Reshaping a minibinder against an AIR9-like A9 domain

Our target was an AIR9-like A9 domain-containing protein from the plant order Malpighiales. The binding site lay across its strands and neighbouring loops, a mix of hydrophobic, polar and charged surface.

The target sequence: MCHAKSVVEDDPLPAIVGLQIIGTAKPGKEVCATGYCTNGTTSCKFAWLRGSDVSSMDYVEGADKASYEITEDDINMYLAVEVKPIDSRARQGQAERIFANDRRKINHQV

The starting binder, 76 residues long: SMSKKEIIEELRKKIIEKVNELIAAASKKRPGESEEELKRYIELKKYAYEIEDVEEEDLEEAIEKLKEILEILEAQ

Backbone model:
Amino acid sequence: MCHAKSVVEDDPLPAIVGLQIIGTAKPGKEVCATGYCTNGTTSCKFAWLRGSDVSSMDYVEGADKASYEITEDDINMYLAVEVKPIDSRARQGQAERIFANDRRKINHQV
Amino acid sequence: SMSKKEIIEELRKKIIEKVNELIAAASKKRPGESEEELKRYIELKKYAYEIEDVEEEDLEEAIEKLKEILEILEAQ
Repeated sequence: MCHAKSVVEDDPLPAIVGLQIIGTAKPGKEVCATGYCTNGTTSCKFAWLRGSDVSSMDYVEGADKASYEITEDDINMYLAVEVKPIDSRARQGQAERIFANDRRKINHQV
Repeated sequence: SMSKKEIIEELRKKIIEKVNELIAAASKKRPGESEEELKRYIELKKYAYEIEDVEEEDLEEAIEKLKEILEILEAQ
């Protein structure tokens, strides 16, 4: 009767809550992925993506910070960020992807 | 002797610093107790991040609003 093993099922993976991109999405301006950490998250990995089609995005080389400076290369492109939360045990939570500029292409509007 | 635009930039910097501290502190509270607080802080951070290119006739109003926000944050 006494061979059952305890399984810890209340150890949720690290997560970020309220993820959004803030800032003005115009060339020369900075946007920032923001939110708050939960479930023991101690850091996040960021990857920015852009593409002319929301279903076919490419990673922007070297863009691995919470903040992203929009340049003229981003005009007429969708911009998104992927955020992967990480805890002190190096566990990785579900990566979340969200779009800048309310899921509209960046434009050169003043 | 700081220009009004320089005053705005200093206030933005202070607000962003303080709100990041408050977000970190509030995120350690019990689940569900801090959701509205965190939403408010994130909205204030968004405002500070996005206030820019203020027209000359609006500079004093922007300064007053930023001072009010900072006062609220510092009272937390």

All the structures and outcomes here were computed, and none was measured in an experiment.

At the start, the binder's second helix made most of the contacts, running from the target's Tyr36 past Ile22 to Gly23. Just beyond that helix, the binder's Glu52 and Asp53 formed salt bridges with the target's Lys29. Each mutant was built from, and compared with, the best design so far, which I'll call the parent. Swaps were always in the binder.

The first mutant combined isoleucine 23 to alanine with isoleucine 42 to histidine, and per the model it probably lowered affinity. In the parent, Ile23 reached from a loop to the target's Tyr36, while Ile42, on the second helix, lay against the target's Gln20 and Gly35. Both swaps gave up hydrophobic surface, and the mutant could not be placed reliably.

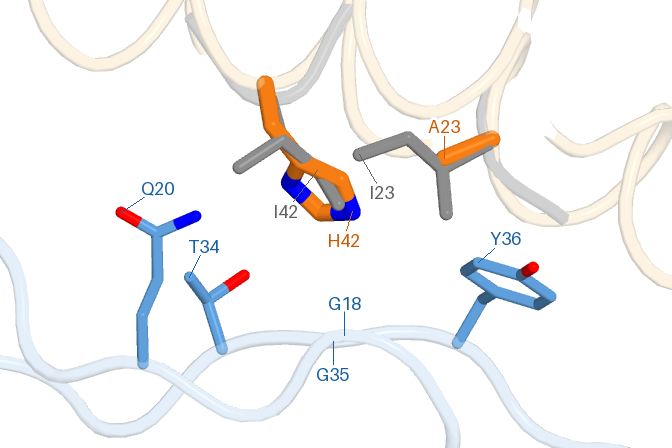
Isoleucine 23 to alanine and isoleucine 42 to histidine on the parent's pose, with old side chains gray, new ones orange, and target residues including Gln20, Gly35 and Tyr36 blue. These views use one predicted model apiece and draw its polar contacts as dashes; the description keeps to bonds found in a majority of the models.

With leucine 38 to serine and tyrosine 49 to lysine, predicted affinity sank below the parent's. Leu38 had touched the target's Tyr36, and Tyr49 had covered its Ile22, Gly23 and Cys32. The model found no dependable pose, perhaps because a small hydroxyl and a flexible charge were poor substitutes on these nonpolar patches.

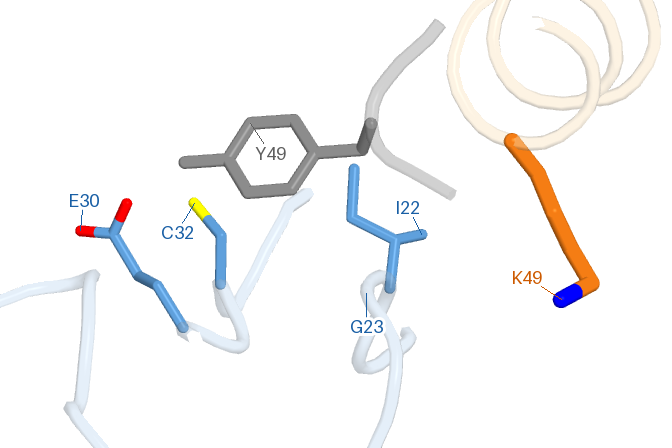
Tyrosine 49 to lysine on the parent's pose, near the target's Ile22, Gly23 and Cys32.

The short version for tyrosine 49 to isoleucine with glutamate 52 to glutamine: likely worse binding. Isoleucine kept position 49 hydrophobic but lacked the broad ring. Glutamine could in principle keep Glu52's hydrogen bond to the target's Thr24, but not its salt bridge to Lys29. The placement became uncertain, and either swap could have been responsible.

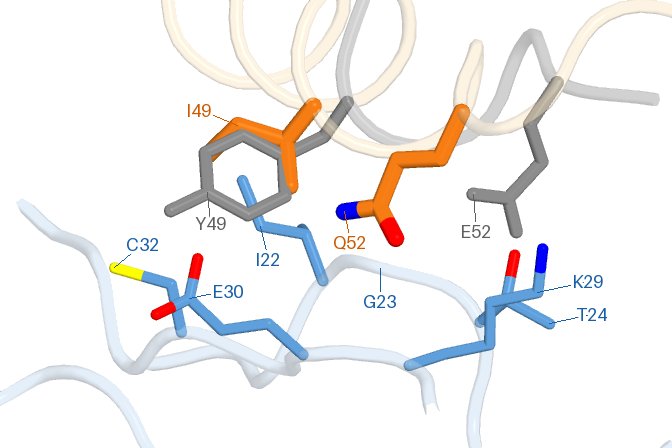
Tyrosine 49 to isoleucine and glutamate 52 to glutamine, with the target's Ile22, Thr24, Lys29 and Cys32.

Isoleucine 23 to alanine, on its own, probably weakened binding in the model. No reliable pose emerged, which suggested that in this arrangement a methyl group was too short to replace isoleucine against the target's Tyr36.

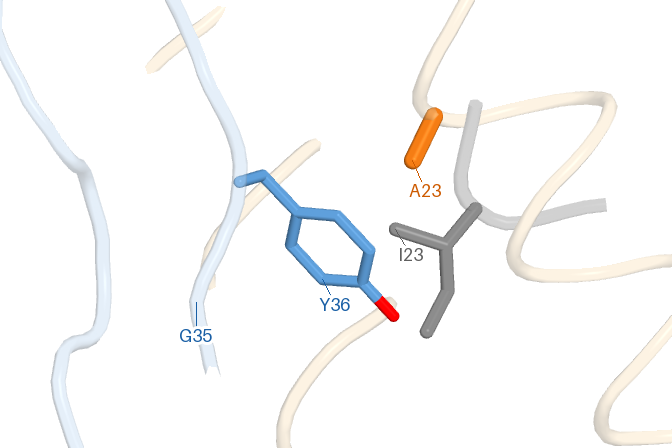
Isoleucine 23 to alanine beside the target's Gly35 and Tyr36.

For isoleucine 42 to histidine alone, expected affinity fell below the parent's. A polar ring replaced the branched hydrocarbon beside the target's Gln20 and Gly35, and the model lost its hold on the complex. So either half of the first mutant was enough to unsettle this parent.

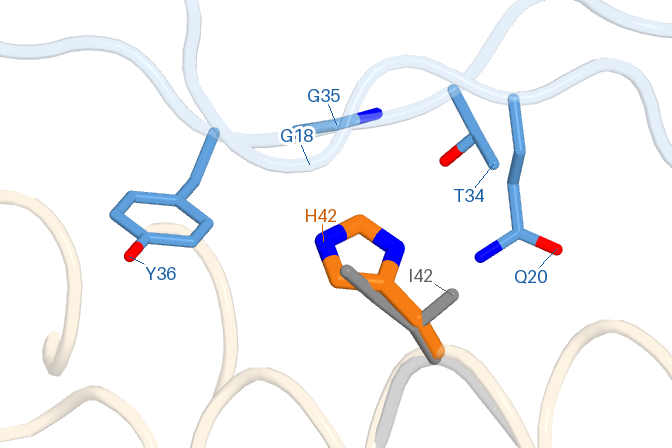
Isoleucine 42 to histidine on the parent's pose, near the target's Gln20, Gly35 and Tyr36.

For glutamate 52 to lysine, the prediction was weaker binding. The reversal put a positive charge where an acid had paired with the target's Lys29. Repulsion was a plausible cause, though there was no trustworthy pose to inspect.

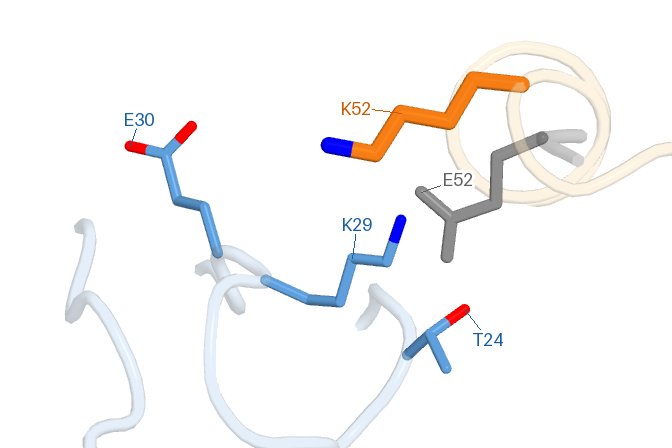
Glutamate 52 to lysine on the parent's pose, with the target's Thr24, Lys29 and Glu30.

Next came isoleucine 23 to alanine, serine 34 to threonine and isoleucine 42 to histidine, which the model said probably reduced affinity. The binder's Ser34 sat in a loop without lasting target contact. Adding a methyl there did not make up for the missing isoleucines, and the pose was again unresolved.

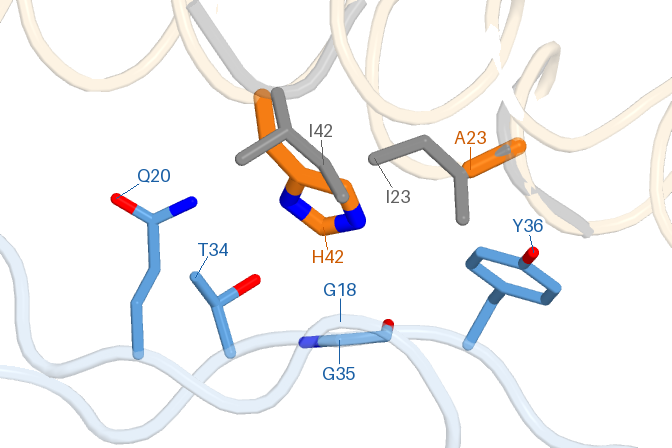
Isoleucine 23 to alanine and isoleucine 42 to histidine on the parent's pose, near the target's Gln20, Gly35 and Tyr36.

The tyrosine 49 to arginine mutant's modelled affinity dropped below the parent's. Arginine has a flat tip, but it is charged and mobile, and no convincing complex formed. With position 49 now changed alone, I inferred that the patch around the target's Ile22 and Cys32 preferred the aromatic ring.

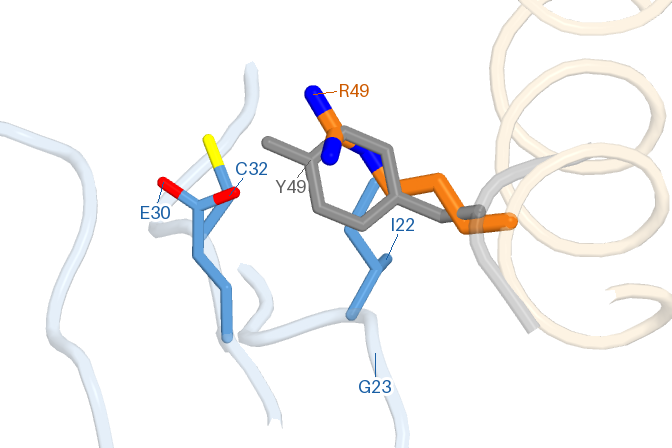
Tyrosine 49 to arginine on the parent's pose, with the target's Ile22, Gly23, Glu30 and Cys32.

Isoleucine 23 to alanine, alanine 24 to glutamate and isoleucine 42 to histidine, in short: likely worse binding. Ala24, a loop residue, had no regular partner on the target. An acid there did not offset the changes near the target's Gly35 and Tyr36, and the placement remained doubtful.

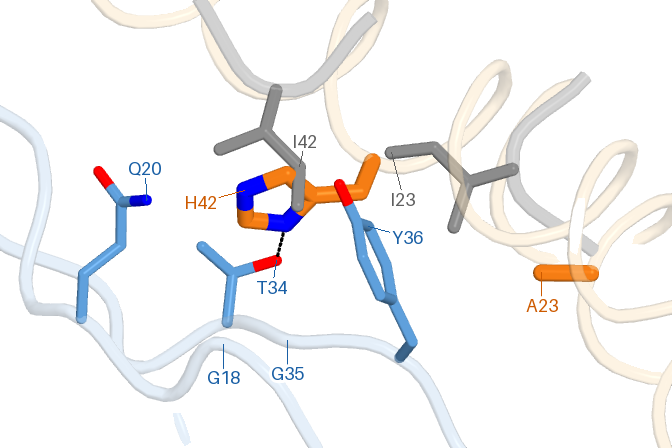
Isoleucine 23 to alanine and isoleucine 42 to histidine, with the target's Gln20, Gly35 and Tyr36.

Then we had isoleucine 23 to alanine, alanine 24 to glutamate and tyrosine 41 to arginine, and per the model these probably boosted affinity. The binder shifted on the target. Position 23 left the target's Tyr36 and grazed Ser43 and Cys44, while Glu24 brushed Phe46. The first helix also joined in: Ile16 met the target's Glu30, and Asn20 leaned on Lys65 and hydrogen-bonded to the backbone of Ser67. Position 41, on the second helix, had no persistent contact before or after. The gain seemed to come from the new seating, and I couldn't credit any single swap. All three were carried into the new parent.

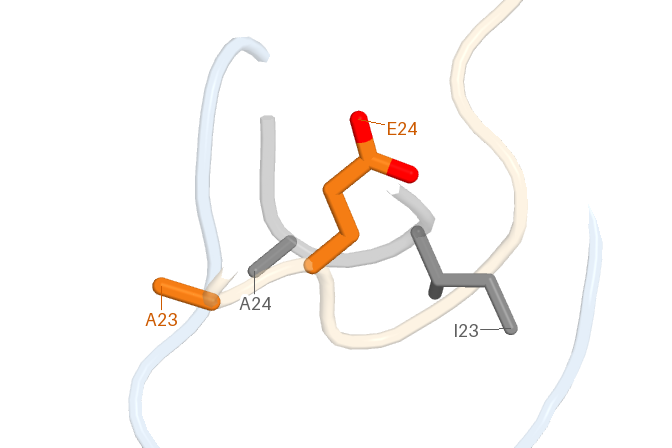
Isoleucine 23 to alanine and alanine 24 to glutamate, with the old binder laid onto the new pose and no target residue near enough to draw.

With glutamate 50 to leucine, predicted affinity stayed about level with the parent's. Leucine still rested on the target's Gly23 but could not keep the hydrogen bond to its backbone, and the binder's Lys45 lost touch with the target's Ile22. Added hydrophobic surface may have balanced those losses. The parent kept its glutamate.

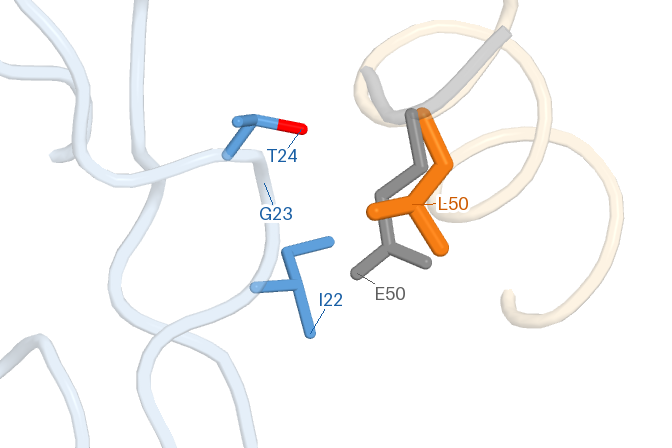
Glutamate 50 to leucine beside the target's Ile22, Gly23 and Thr24.

The forecast for isoleucine 16 to valine, lysine 39 to histidine and glutamate 52 to leucine was much worse binding. Ile16 had contacted the target's Glu30, Lys39 had just skimmed Tyr36, and Glu52 had hydrogen-bonded to Thr24. The mutant had no credible pose. Losing the acid at 52 fitted the earlier results there, but this mutant didn't isolate it.

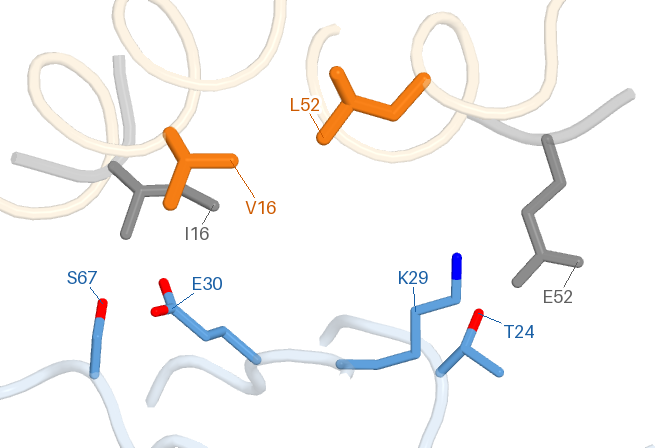
Isoleucine 16 to valine and glutamate 52 to leucine on the parent's pose, with the target's Thr24, Lys29, Glu30 and Ser67.

By the model, isoleucine 16 to valine alone probably raised affinity. Valine, one carbon smaller, sat against the target's Glu30 just as isoleucine had, so the contacts didn't explain the gain. The result did point toward positions 39 and 52 as the trouble in the previous mutant. Val16 joined the parent.

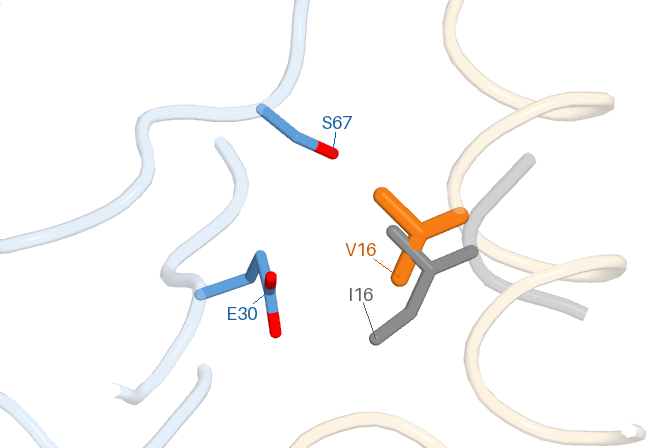
Isoleucine 16 to valine near the target's Glu30 and Ser67.

On this parent, isoleucine 42 to histidine sent expected affinity far lower. In the shifted pose, Ile42 lay against the target's Tyr36. With histidine there, the model could not settle on a complex, perhaps because the ring fitted poorly in that space.

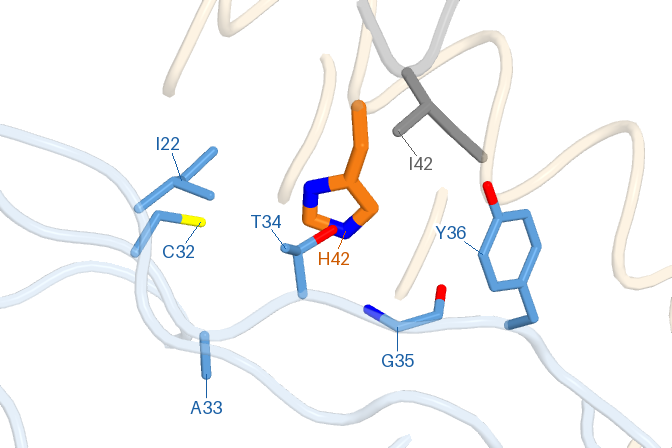
Isoleucine 42 to histidine on the parent's pose, with the target's Thr34, Gly35 and Tyr36.

For alanine 26 to glycine together with isoleucine 42 to histidine, the short version: likely better binding. The binder's Ala26 had pressed against the target's Ile16 and Cys37, whereas glycine only lightly touched those residues, Gly35 and Tyr36. His42 now rested on the target's Tyr36, and the binder's Ala23 gained a backbone-to-backbone hydrogen bond with the target's Cys44. Only the glycine separated this mutant from the previous one, so it made the difference when histidine was present, possibly by letting the loop bend closer to the target's strands. Whether histidine itself helped was untested. Both swaps were kept.

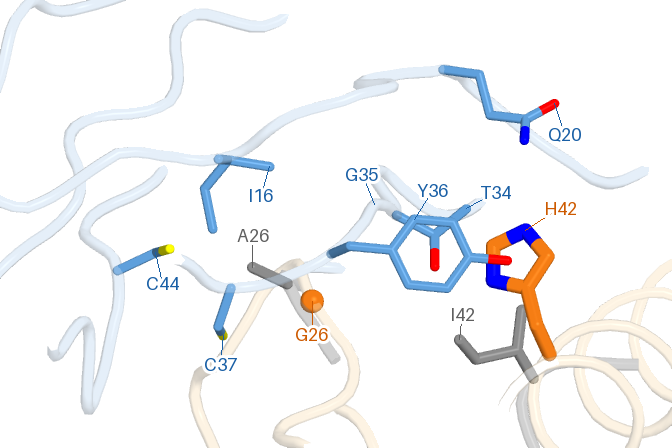
Alanine 26 to glycine and isoleucine 42 to histidine, with the target's Ile16, Tyr36, Cys37 and Cys44.

Glycine 26 to leucine, per the model, probably cut affinity sharply. Leucine made fuller contact, reaching the target's Ile16, Thr34, Gly35, Cys37, Cys44 and Phe46, and the binder's Ser27 picked up Tyr36. But the binder's Arg12 lost its salt bridge to the target's Glu30, and Asn20 let go of Lys65 and Ser67. The bulky side chain apparently gained local packing by prying the first helix away, so the parent kept its glycine.

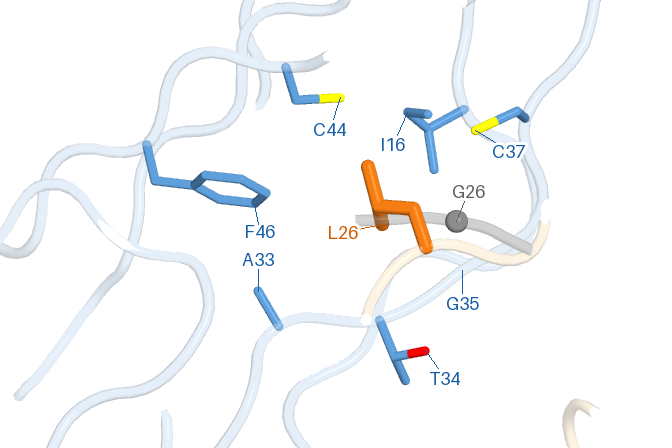
Glycine 26 to leucine among the target's Ile16, Thr34, Cys37, Cys44 and Phe46.

The best design overall therefore carried Val16, Ala23, Glu24, Gly26, Arg41 and His42. Its modelled interface was confident, and its predicted binding was far better than the starting design's.

The final sequence: SMSKKEIIEELRKKIVEKVNELAEAGSKKRPGESEEELKRRHELKKYAYEIEDVEEEDLEEAIEKLKEILEILEAQ

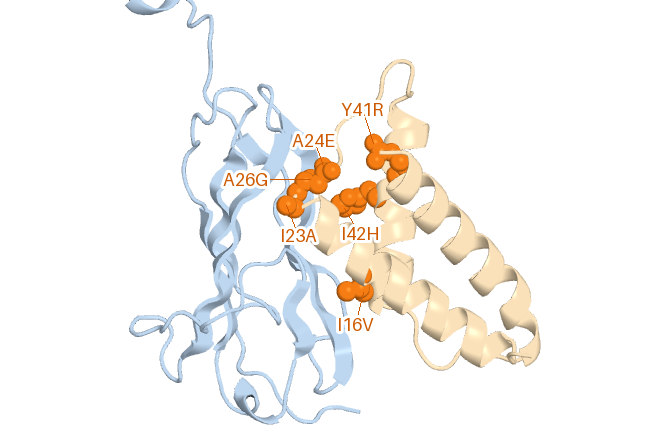
The whole final complex, with the target pale blue, the binder pale orange, and side chains that differ from the start as orange spheres.

So what did this target want? The predictions favored an aromatic ring at binder position 49, over the target's Ile22, Glu30, Val31 and Cys32, with a hydrogen bond to Ser67. They favored an acid at 52, which ended up paired with the target's Lys26. Along the second helix, Leu38 and His42 covered the target's Tyr36, and Lys45 and Lys46 lay on Ile22, while position 50 tolerated glutamate or leucine. On the first helix, the favored design had valine at 16, Arg12 paired with the target's Glu30, and Asn20 hydrogen-bonded to Ser67.

In the binder's loop, the predictions favored small residues, with glycine at 26 and the backbones of Ala23, Ala25 and Ser27 bonding to the target's Cys44, Thr34, Gly35 and Cys37. They argued against bulk at 26 and a positive charge at 49 or 52. They also warned against taking swaps out of context: alanine at 23 was favored only alongside Glu24 and Arg41, and histidine at 42 only alongside Gly26.